# Nanobody variants against a Bacteroidota nucleotidyl transferase domain protein

The target was a polymerase nucleotidyl transferase domain-containing protein from Bacteroidota.

Target sequence: MMKLIEDKLNDIIVLCKVHQVKSIALFGSTAKDTMHENSDIDFLVQFSDKIEVLDYADNYFSLLEKLEKLMGKKIDLVSRKSLKNPVLIEEIDRSKVDLYAA

Starting nanobody, numbered sequentially along the chain: DVQLVESGGGLVQPGGSLRLSCAASGFTLSTYTMGWFRQAPGKEREFIGAISSRNGFTFYAVSEWGRFTISRDNSKNTLYLQMNSLRPEDTAVYYCAATEGYYAYLPEDFDYWGQGTLVTVSS

Computed backbone of the complex, before any changes:
Amino acid sequence: MMKLIEDKLNDIIVLCKVHQVKSIALFGSTAKDTMHENSDIDFLVQFSDKIEVLDYADNYFSLLEKLEKLMGKKIDLVSRKSLKNPVLIEEIDRSKVDLYAA
Amino acid sequence: DVQLVESGGGLVQPGGSLRLSCAASGFTLSTYTMGWFRQAPGKEREFIGAISSRNGFTFYAVSEWGRFTISRDNSKNTLYLQMNSLRPEDTAVYYCAATEGYYAYLPEDFDYWGQGTLVTVSS
């Protein structure tokens, strides 16, 4: 799994730039390298603060679709803004594997 | 009638610079996502970068970090590619491309293409 991510990293970065992503990281089972062959890939994203509210949904769904096509796997794409539980947020931040930051 | 015409290609020595132009007609360039690609002999078209119709931000392929700059002059309906620190590996036909889409970076994302301009980097 991590080899697949590394092989696609440049393409992931271009997708992030195209969608005005501020940062993207692996989290959950993907970040802990406990993934099975048919597991989803868990990405945590933070979009630029400059994105208009109406464009956010379009950017989110387009990024999700293109990441699924790129990786050939189902993607759980979680926006940092949607996280509300401070205990969960802290656990994710402690265990995540950063891939790209603008 | 939509047309894109690249110019400014030629022979340049390694370490040199070149500025490519892409003149657009039949549409207002600022309302389209405009991209640059290149194709070296025997290779597929490679994305260089683009300037988005949404708010005009620019983005680049990772491999072109820092050497290439995309800009546009809306009054001349023209897209530019400034290429610095050129290397023999930059030898290719350079294409400009256009689409109304926002998330374009693959050749299939672009609807209109120029015929290309040849850049040769050789000592």

All structures, and all judgements of whether a change helped, hurt or maintained binding, were computed rather than measured.

## Y103->R/D109->G

The CDR3 pair Y103->R/D109->G was predicted to weaken binding greatly. In the starting design, Y103 lay against target V18, H19, N59 and S62 and hydrogen-bonded to both the side chain and backbone of N59, while D109 only grazed target K66. The variant could not be placed reliably, so its contacts were unknown. A flexible, charged arginine probably made a poor substitute for the ring, though the changes were not separated.

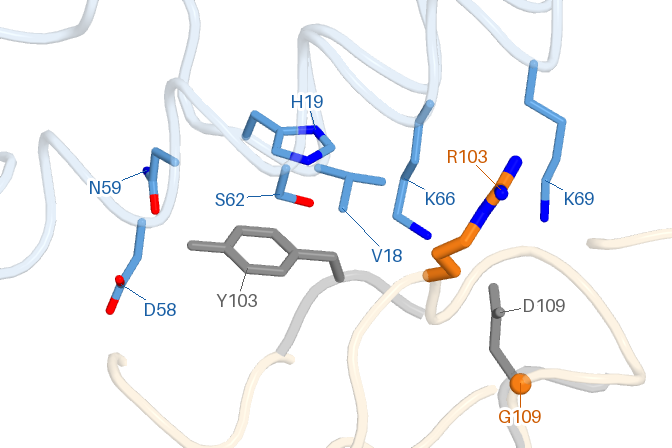
Y103->R/D109->G laid onto the earlier pose, with old side chains in gray, new ones in orange, and target V18, H19, N59, S62 and K66 in blue. Dashes in these pictures mark polar contacts in a single prediction; the discussion ignores those that don't recur across predictions.

## Y105->I

The single CDR3 change Y105->I ranked far worse than the starting design. The tyrosine had covered V14, L15 and V18, a nonpolar patch on a target helix, and with isoleucine no dependable binding arrangement emerged. Hydrophobicity alone appeared insufficient here, perhaps because a short, branched side chain lacks the reach and flat face of a ring.

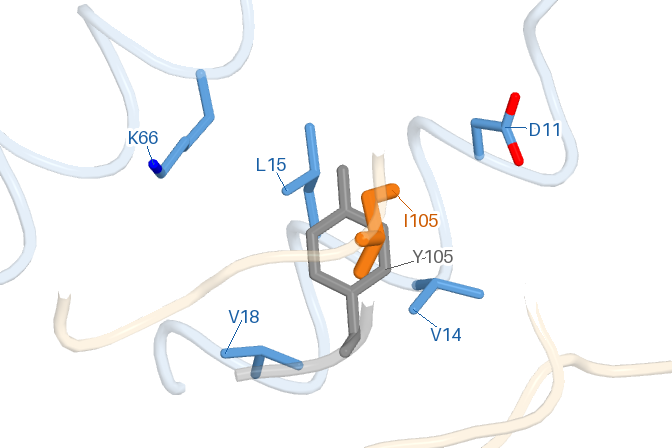
Y105->I with target D11, V14, L15 and V18.

## F57->L/Y102->H

Predicted binding was reduced by F57->L/Y102->H, in CDR2 and CDR3 respectively. F57 had rested on Q20 in a target loop, whereas leucine found no lasting contact. Histidine at 102 brushed target V18 just as tyrosine had, but binder Y105 lost its own contact with V18. Either loss of packing could have contributed, and the starting design was retained.

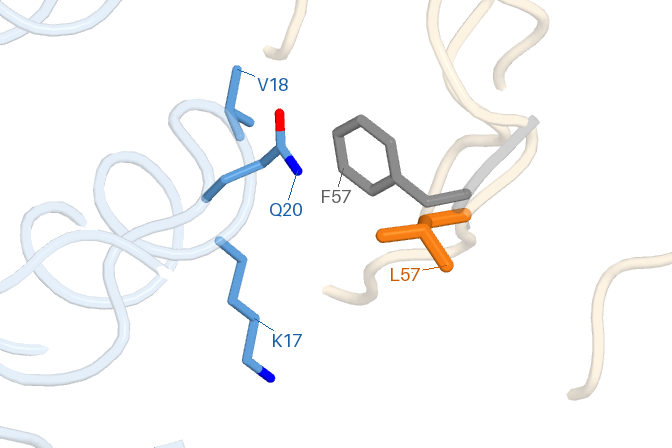
F57->L with target K17, V18 and Q20.

## F59->V/D109->E

Combining F59->V in CDR2 with D109->E in CDR3 was predicted to strengthen binding. Valine kept the phenylalanine's contacts with target K17 and V18. Glutamate, one methylene longer than aspartate, turned a marginal contact with target K66 into a salt bridge, although binder Y105 slipped off target V18. The longer reach and the more compact side chain were both plausible benefits. This variant became the best design so far.

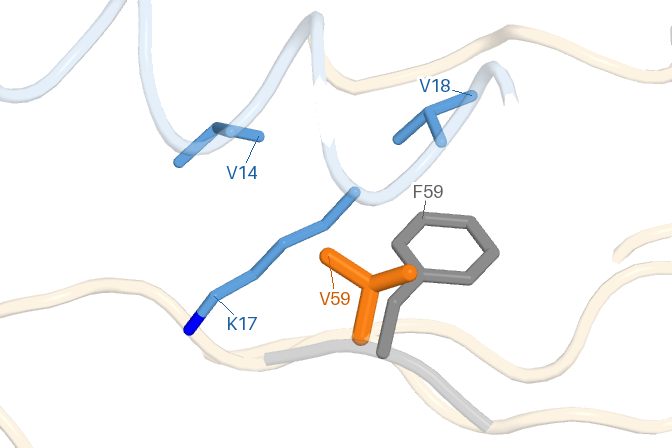
F59->V with target V14, K17 and V18.

## Y102->L/Y103->F

With Y102->L/Y103->F in CDR3, predicted binding was essentially unchanged. L102 gave up a faint contact with target V18. F103 lost the hydrogen bonds to target N59 but stayed against V18, H19, N59 and S62, added D58, and traded packing on K66 for a backbone hydrogen bond. Binder Y60 also gained a backbone hydrogen bond to target K17. The ring seemed to matter more than its hydroxyl, though the new contacts may have compensated. Neither change was kept.

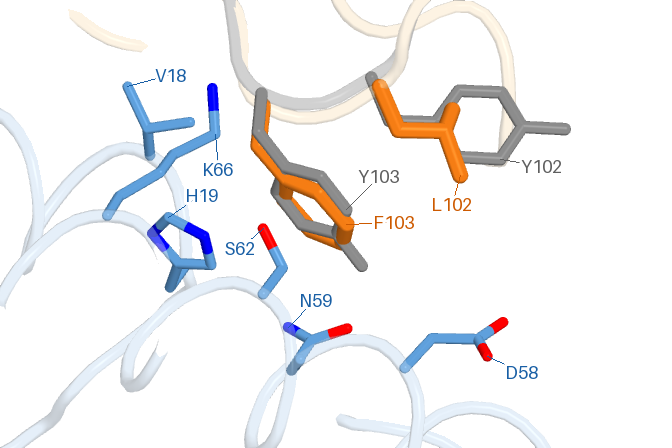
Y102->L/Y103->F with target V18, H19, D58, N59, S62 and K66.

## Y103->S/Y105->W

The CDR3 variant Y103->S/Y105->W ranked far worse than the best design so far. Y103 had spanned target V18, H19, N59, S62 and K66, and Y105 had covered target V14 and L15; the new complex was too uncertain to interpret. Serine may have left the first site largely empty, and tryptophan may have fitted the second poorly, but their effects could not be told apart.

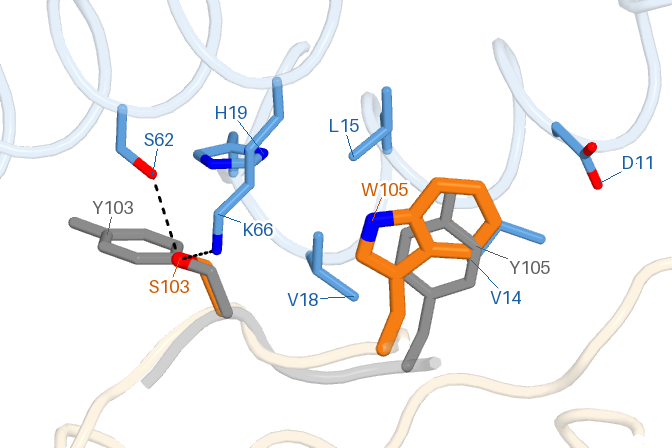
Y103->S/Y105->W with target V14, L15, V18, H19, S62 and K66.

## Y103->L/E109->F

A large drop in predicted binding followed Y103->L/E109->F. These CDR3 changes removed both the ring that hydrogen-bonded to target N59 and the carboxylate that paired with target K66. No trustworthy placement was found for the variant. Neither nonpolar replacement could supply those polar interactions, and leucine probably matched the tyrosine's shape poorly as well.

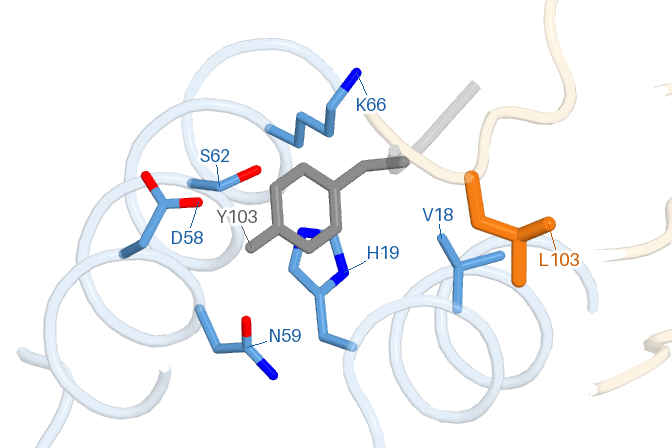
Y103->L laid onto the earlier pose, with target V18, H19, N59, S62 and K66.

## G101->D

Predicted binding was improved by G101->D in CDR3. Glycine had made no consistent contact, whereas aspartate formed a salt bridge with target K66, already the partner of binder E109. Binder Y105 also picked up target D11. Because the change was made alone, the gain belonged to it, most likely through added negative charge beside the lysine. It was carried forward with V59 and E109.

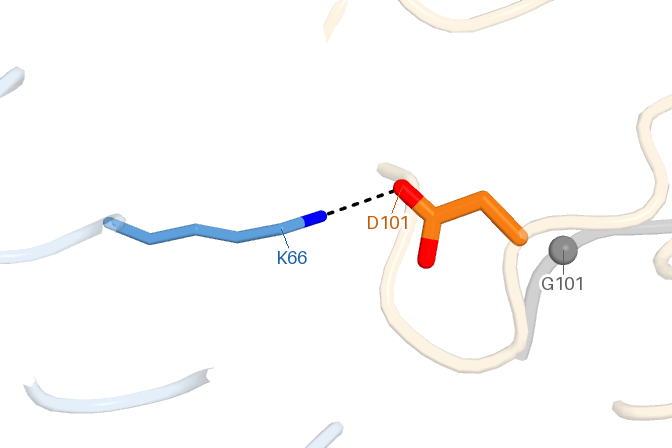
G101->D with target K66.

## Y102->L

On its own, Y102->L ranked about level with the best design so far. This CDR3 tyrosine had no stable contact, and leucine only skimmed target V18. A hydrogen bond from binder N55 to target Q20 disappeared at little apparent cost. Position 102 seemed peripheral to the interface, and the tyrosine stayed.

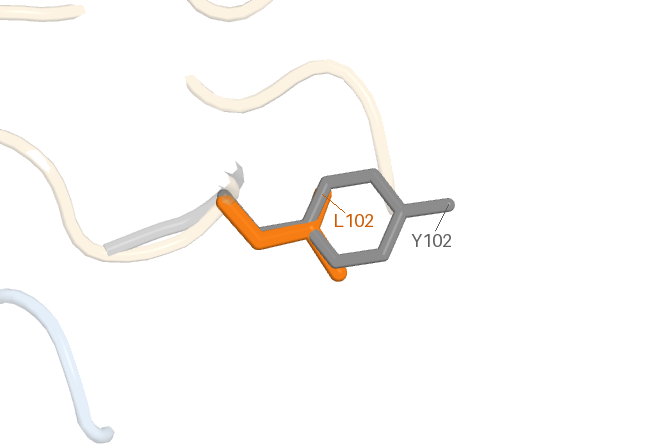
Y102->L, with no target residue near enough to be drawn.

## F57->Q/Y103->M

The CDR2 and CDR3 changes F57->Q/Y103->M were predicted to weaken binding sharply. Glutamine lost the phenylalanine's contact with target Q20. Methionine remained against target H19, N59 and S62 and reached D58, but no longer packed against V18 or K66 or hydrogen-bonded to N59.

Binder Y102 gained a hydrogen bond to target N59, while binder R54 lost its own, along with its packing against target D55. The bond from binder N55 to target Q20 also went. The losses thus spread over both loops and could not be assigned to either change alone.

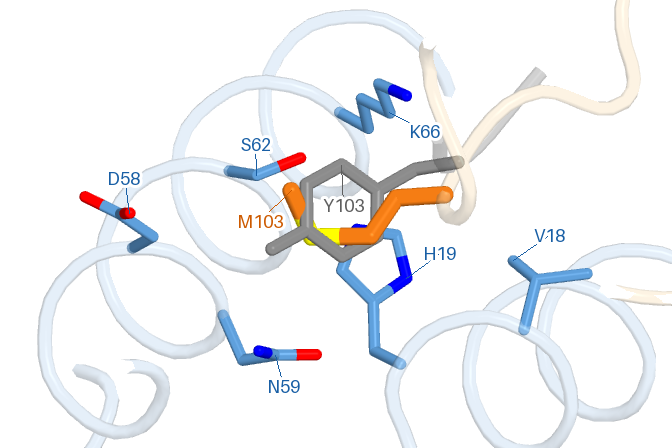
Y103->M with target V18, H19, D58, N59, S62 and K66.

## R54->K/Y105->I

The variant R54->K/Y105->I ranked worse. In CDR2, R54 had formed salt bridges with target D55 and D58 and a hydrogen bond with N59. Lysine kept only the bridge to D55, plausibly because its amine cannot span several partners as a guanidinium group can. In CDR3, I105 held target V14 and L15 but not D11. Binder N55 and F57 also let go of target Q20, and Y103 lost its bond to the target N59 backbone. Since Y105->I had been harmful alone, the lysine's share remained uncertain.

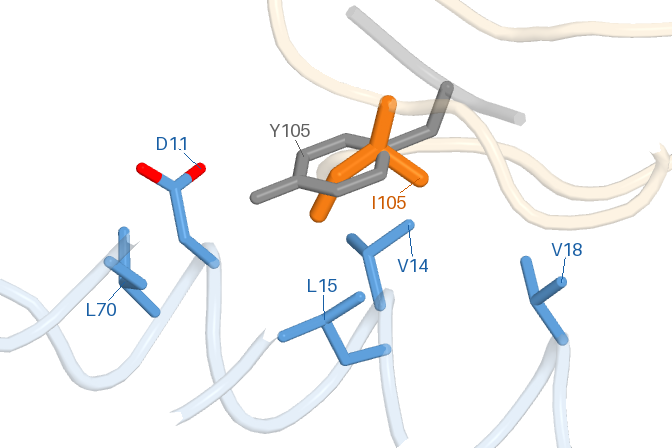
Y105->I with target D11, V14, L15, V18 and L70.

## Y105->V

Predicted binding was reduced by Y105->V. Valine still met target V14 and L15 and touched V18 in place of D11. Farther away, binder R54 lost its hydrogen bond to target N59, and binder N55 and F57 lost target Q20. A smaller side chain at this CDR3 position may have shifted how the nanobody sat, loosening CDR2.

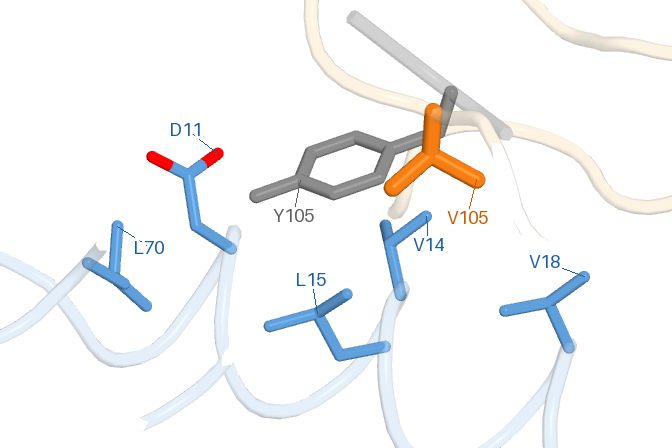
Y105->V with target D11, V14, L15, V18 and L70.

## Y103->V

Made alone, Y103->V ranked far worse. Valine retained target V18, H19 and K66 but no longer reached N59 or S62. Binder Y102 formed hydrogen bonds to target N59 and the D58 backbone, which evidently did not compensate. Binder R54 lost its packing against target D55 and its bond to N59, and binder N55 lost its bond to target Q20. This isolated the importance of position 103 and suggested that an aromatic ring was needed to span the site.

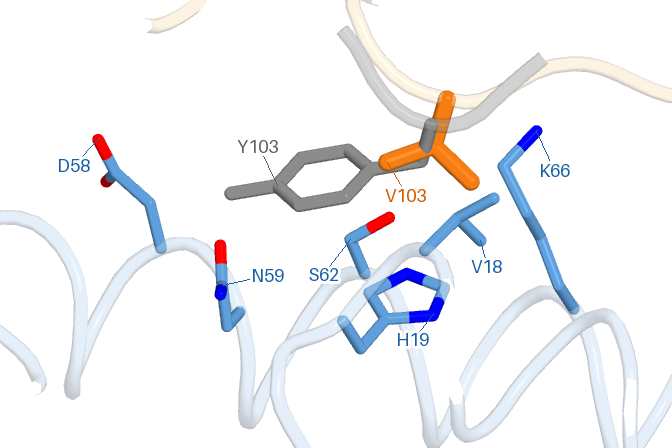
Y103->V with target V18, H19, D58, N59, S62 and K66.

## G56->D/V59->F

The CDR2 pair G56->D/V59->F greatly reduced predicted binding. Position 56 made no persistent contact as either residue. The restored phenylalanine touched target V18 but, unlike valine, not K17, and binder N55 lost its hydrogen bond to target Q20. These modest differences did not fully explain so large a drop; replacing a flexible glycine may also have strained the loop.

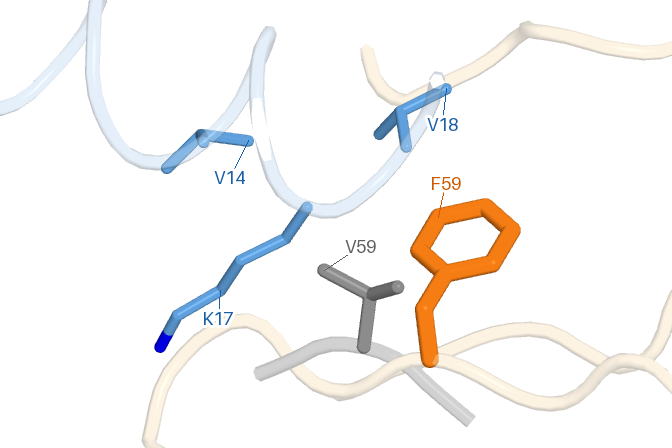
V59->F with target V14, K17 and V18.

## V59->W

The single CDR2 change V59->W was predicted to weaken binding severely. Tryptophan kept target V18 but lost K17. Framework residue F47 came away from target V14, and binder N55 and F57 from target Q20. The bulky indole probably held this face of the nanobody off the helix, where valine had allowed a close approach.

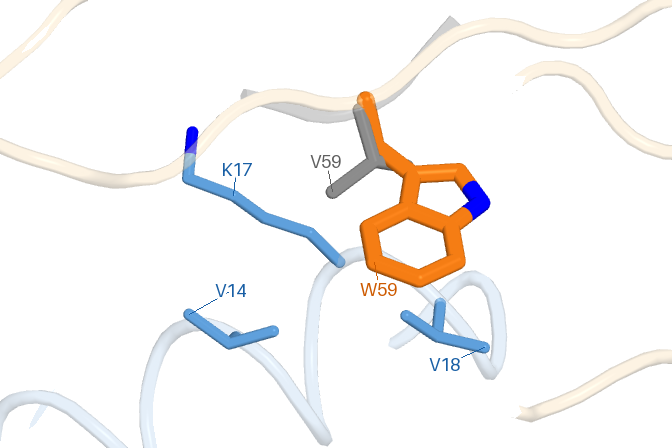
V59->W with target V14, K17 and V18.

## T58->P/E100->R

The variant T58->P/E100->R, in CDR2 and CDR3, ranked better. Neither position touched the target consistently before or after, so the contacts did not explain the gain. Proline may have stiffened CDR2, or the charge reversal may have altered the shape or electrostatics of CDR3. Both changes entered the best design so far.

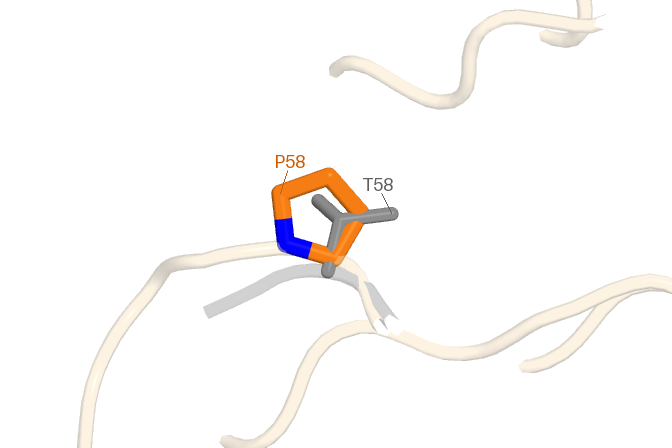
T58->P, with no target residue near enough to be drawn.

## V59->F/R100->S

Predicted binding fell steeply with V59->F/R100->S. Phenylalanine in CDR2 again met target V18 without K17, and serine in CDR3, like the arginine, had no regular partner on the target. Binder Y103 lost its backbone hydrogen bond to target K66. The result fitted a preference for a compact residue at 59, although R100->S could have contributed. Both changes were discarded.

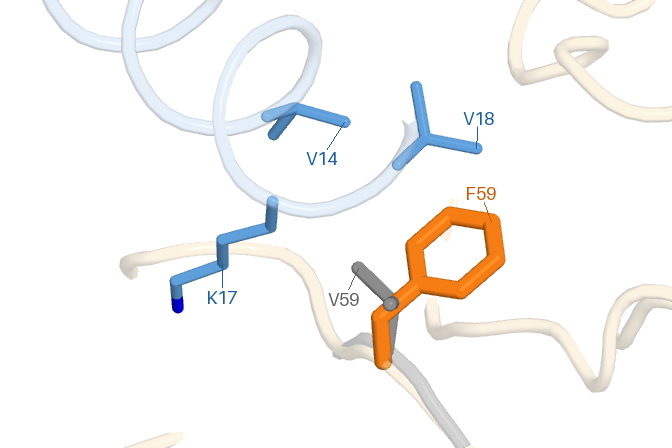
V59->F with target V14, K17 and V18.

## T58->P/F59->V/E100->R/G101->D/D109->E

The best design overall carried T58->P/F59->V/E100->R/G101->D/D109->E. It ranked far better than the starting nanobody, and its interface was predicted with confidence.

Final sequence: DVQLVESGGGLVQPGGSLRLSCAASGFTLSTYTMGWFRQAPGKEREFIGAISSRNGFPVYAVSEWGRFTISRDNSKNTLYLQMNSLRPEDTAVYYCAATRDYYAYLPEEFDYWGQGTLVTVSS

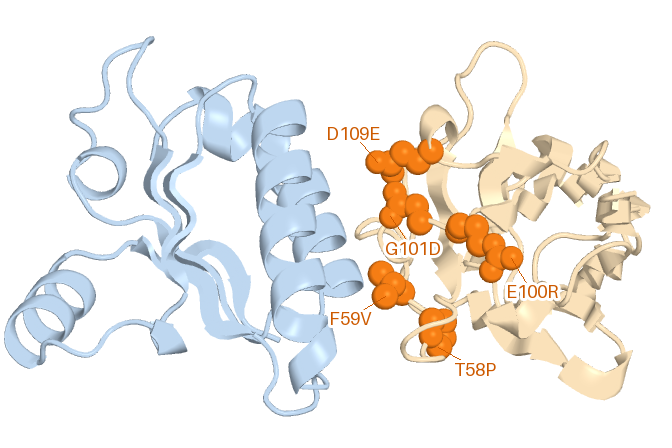
The whole final complex, with the target in pale blue, the binder in pale orange and side chains that differ from the start as orange spheres.

## What the predictions favored

The predictions favored aromatic rings at binder positions 103 and 105. Y103 linked target V18 and H19 with N59, S62 and K66, and phenylalanine was the only replacement tolerated among those tried. Y105 covered target D11, V14 and L15. Acidic side chains at binder 101 and 109 paired with target K66, with the clearer evidence for D101.

In CDR2, the preferred designs had R54 facing target D55, D58 and N59, and a compact valine at 59 against target K17 and V18. Binder N55 met target Q20, while framework F47 lay on target V14 and framework V62 on target N10 and I13. P58 and R100 were favored as a pair without steady contacts, and position 102 accepted leucine.

The predictions argued against non-aromatic residues at binder 103, small branched ones at 105 and bulky rings at 59. Replacing binder R54, G56 or F57, or removing the acid at 109, also looked unfavorable, though these were tested only alongside other changes.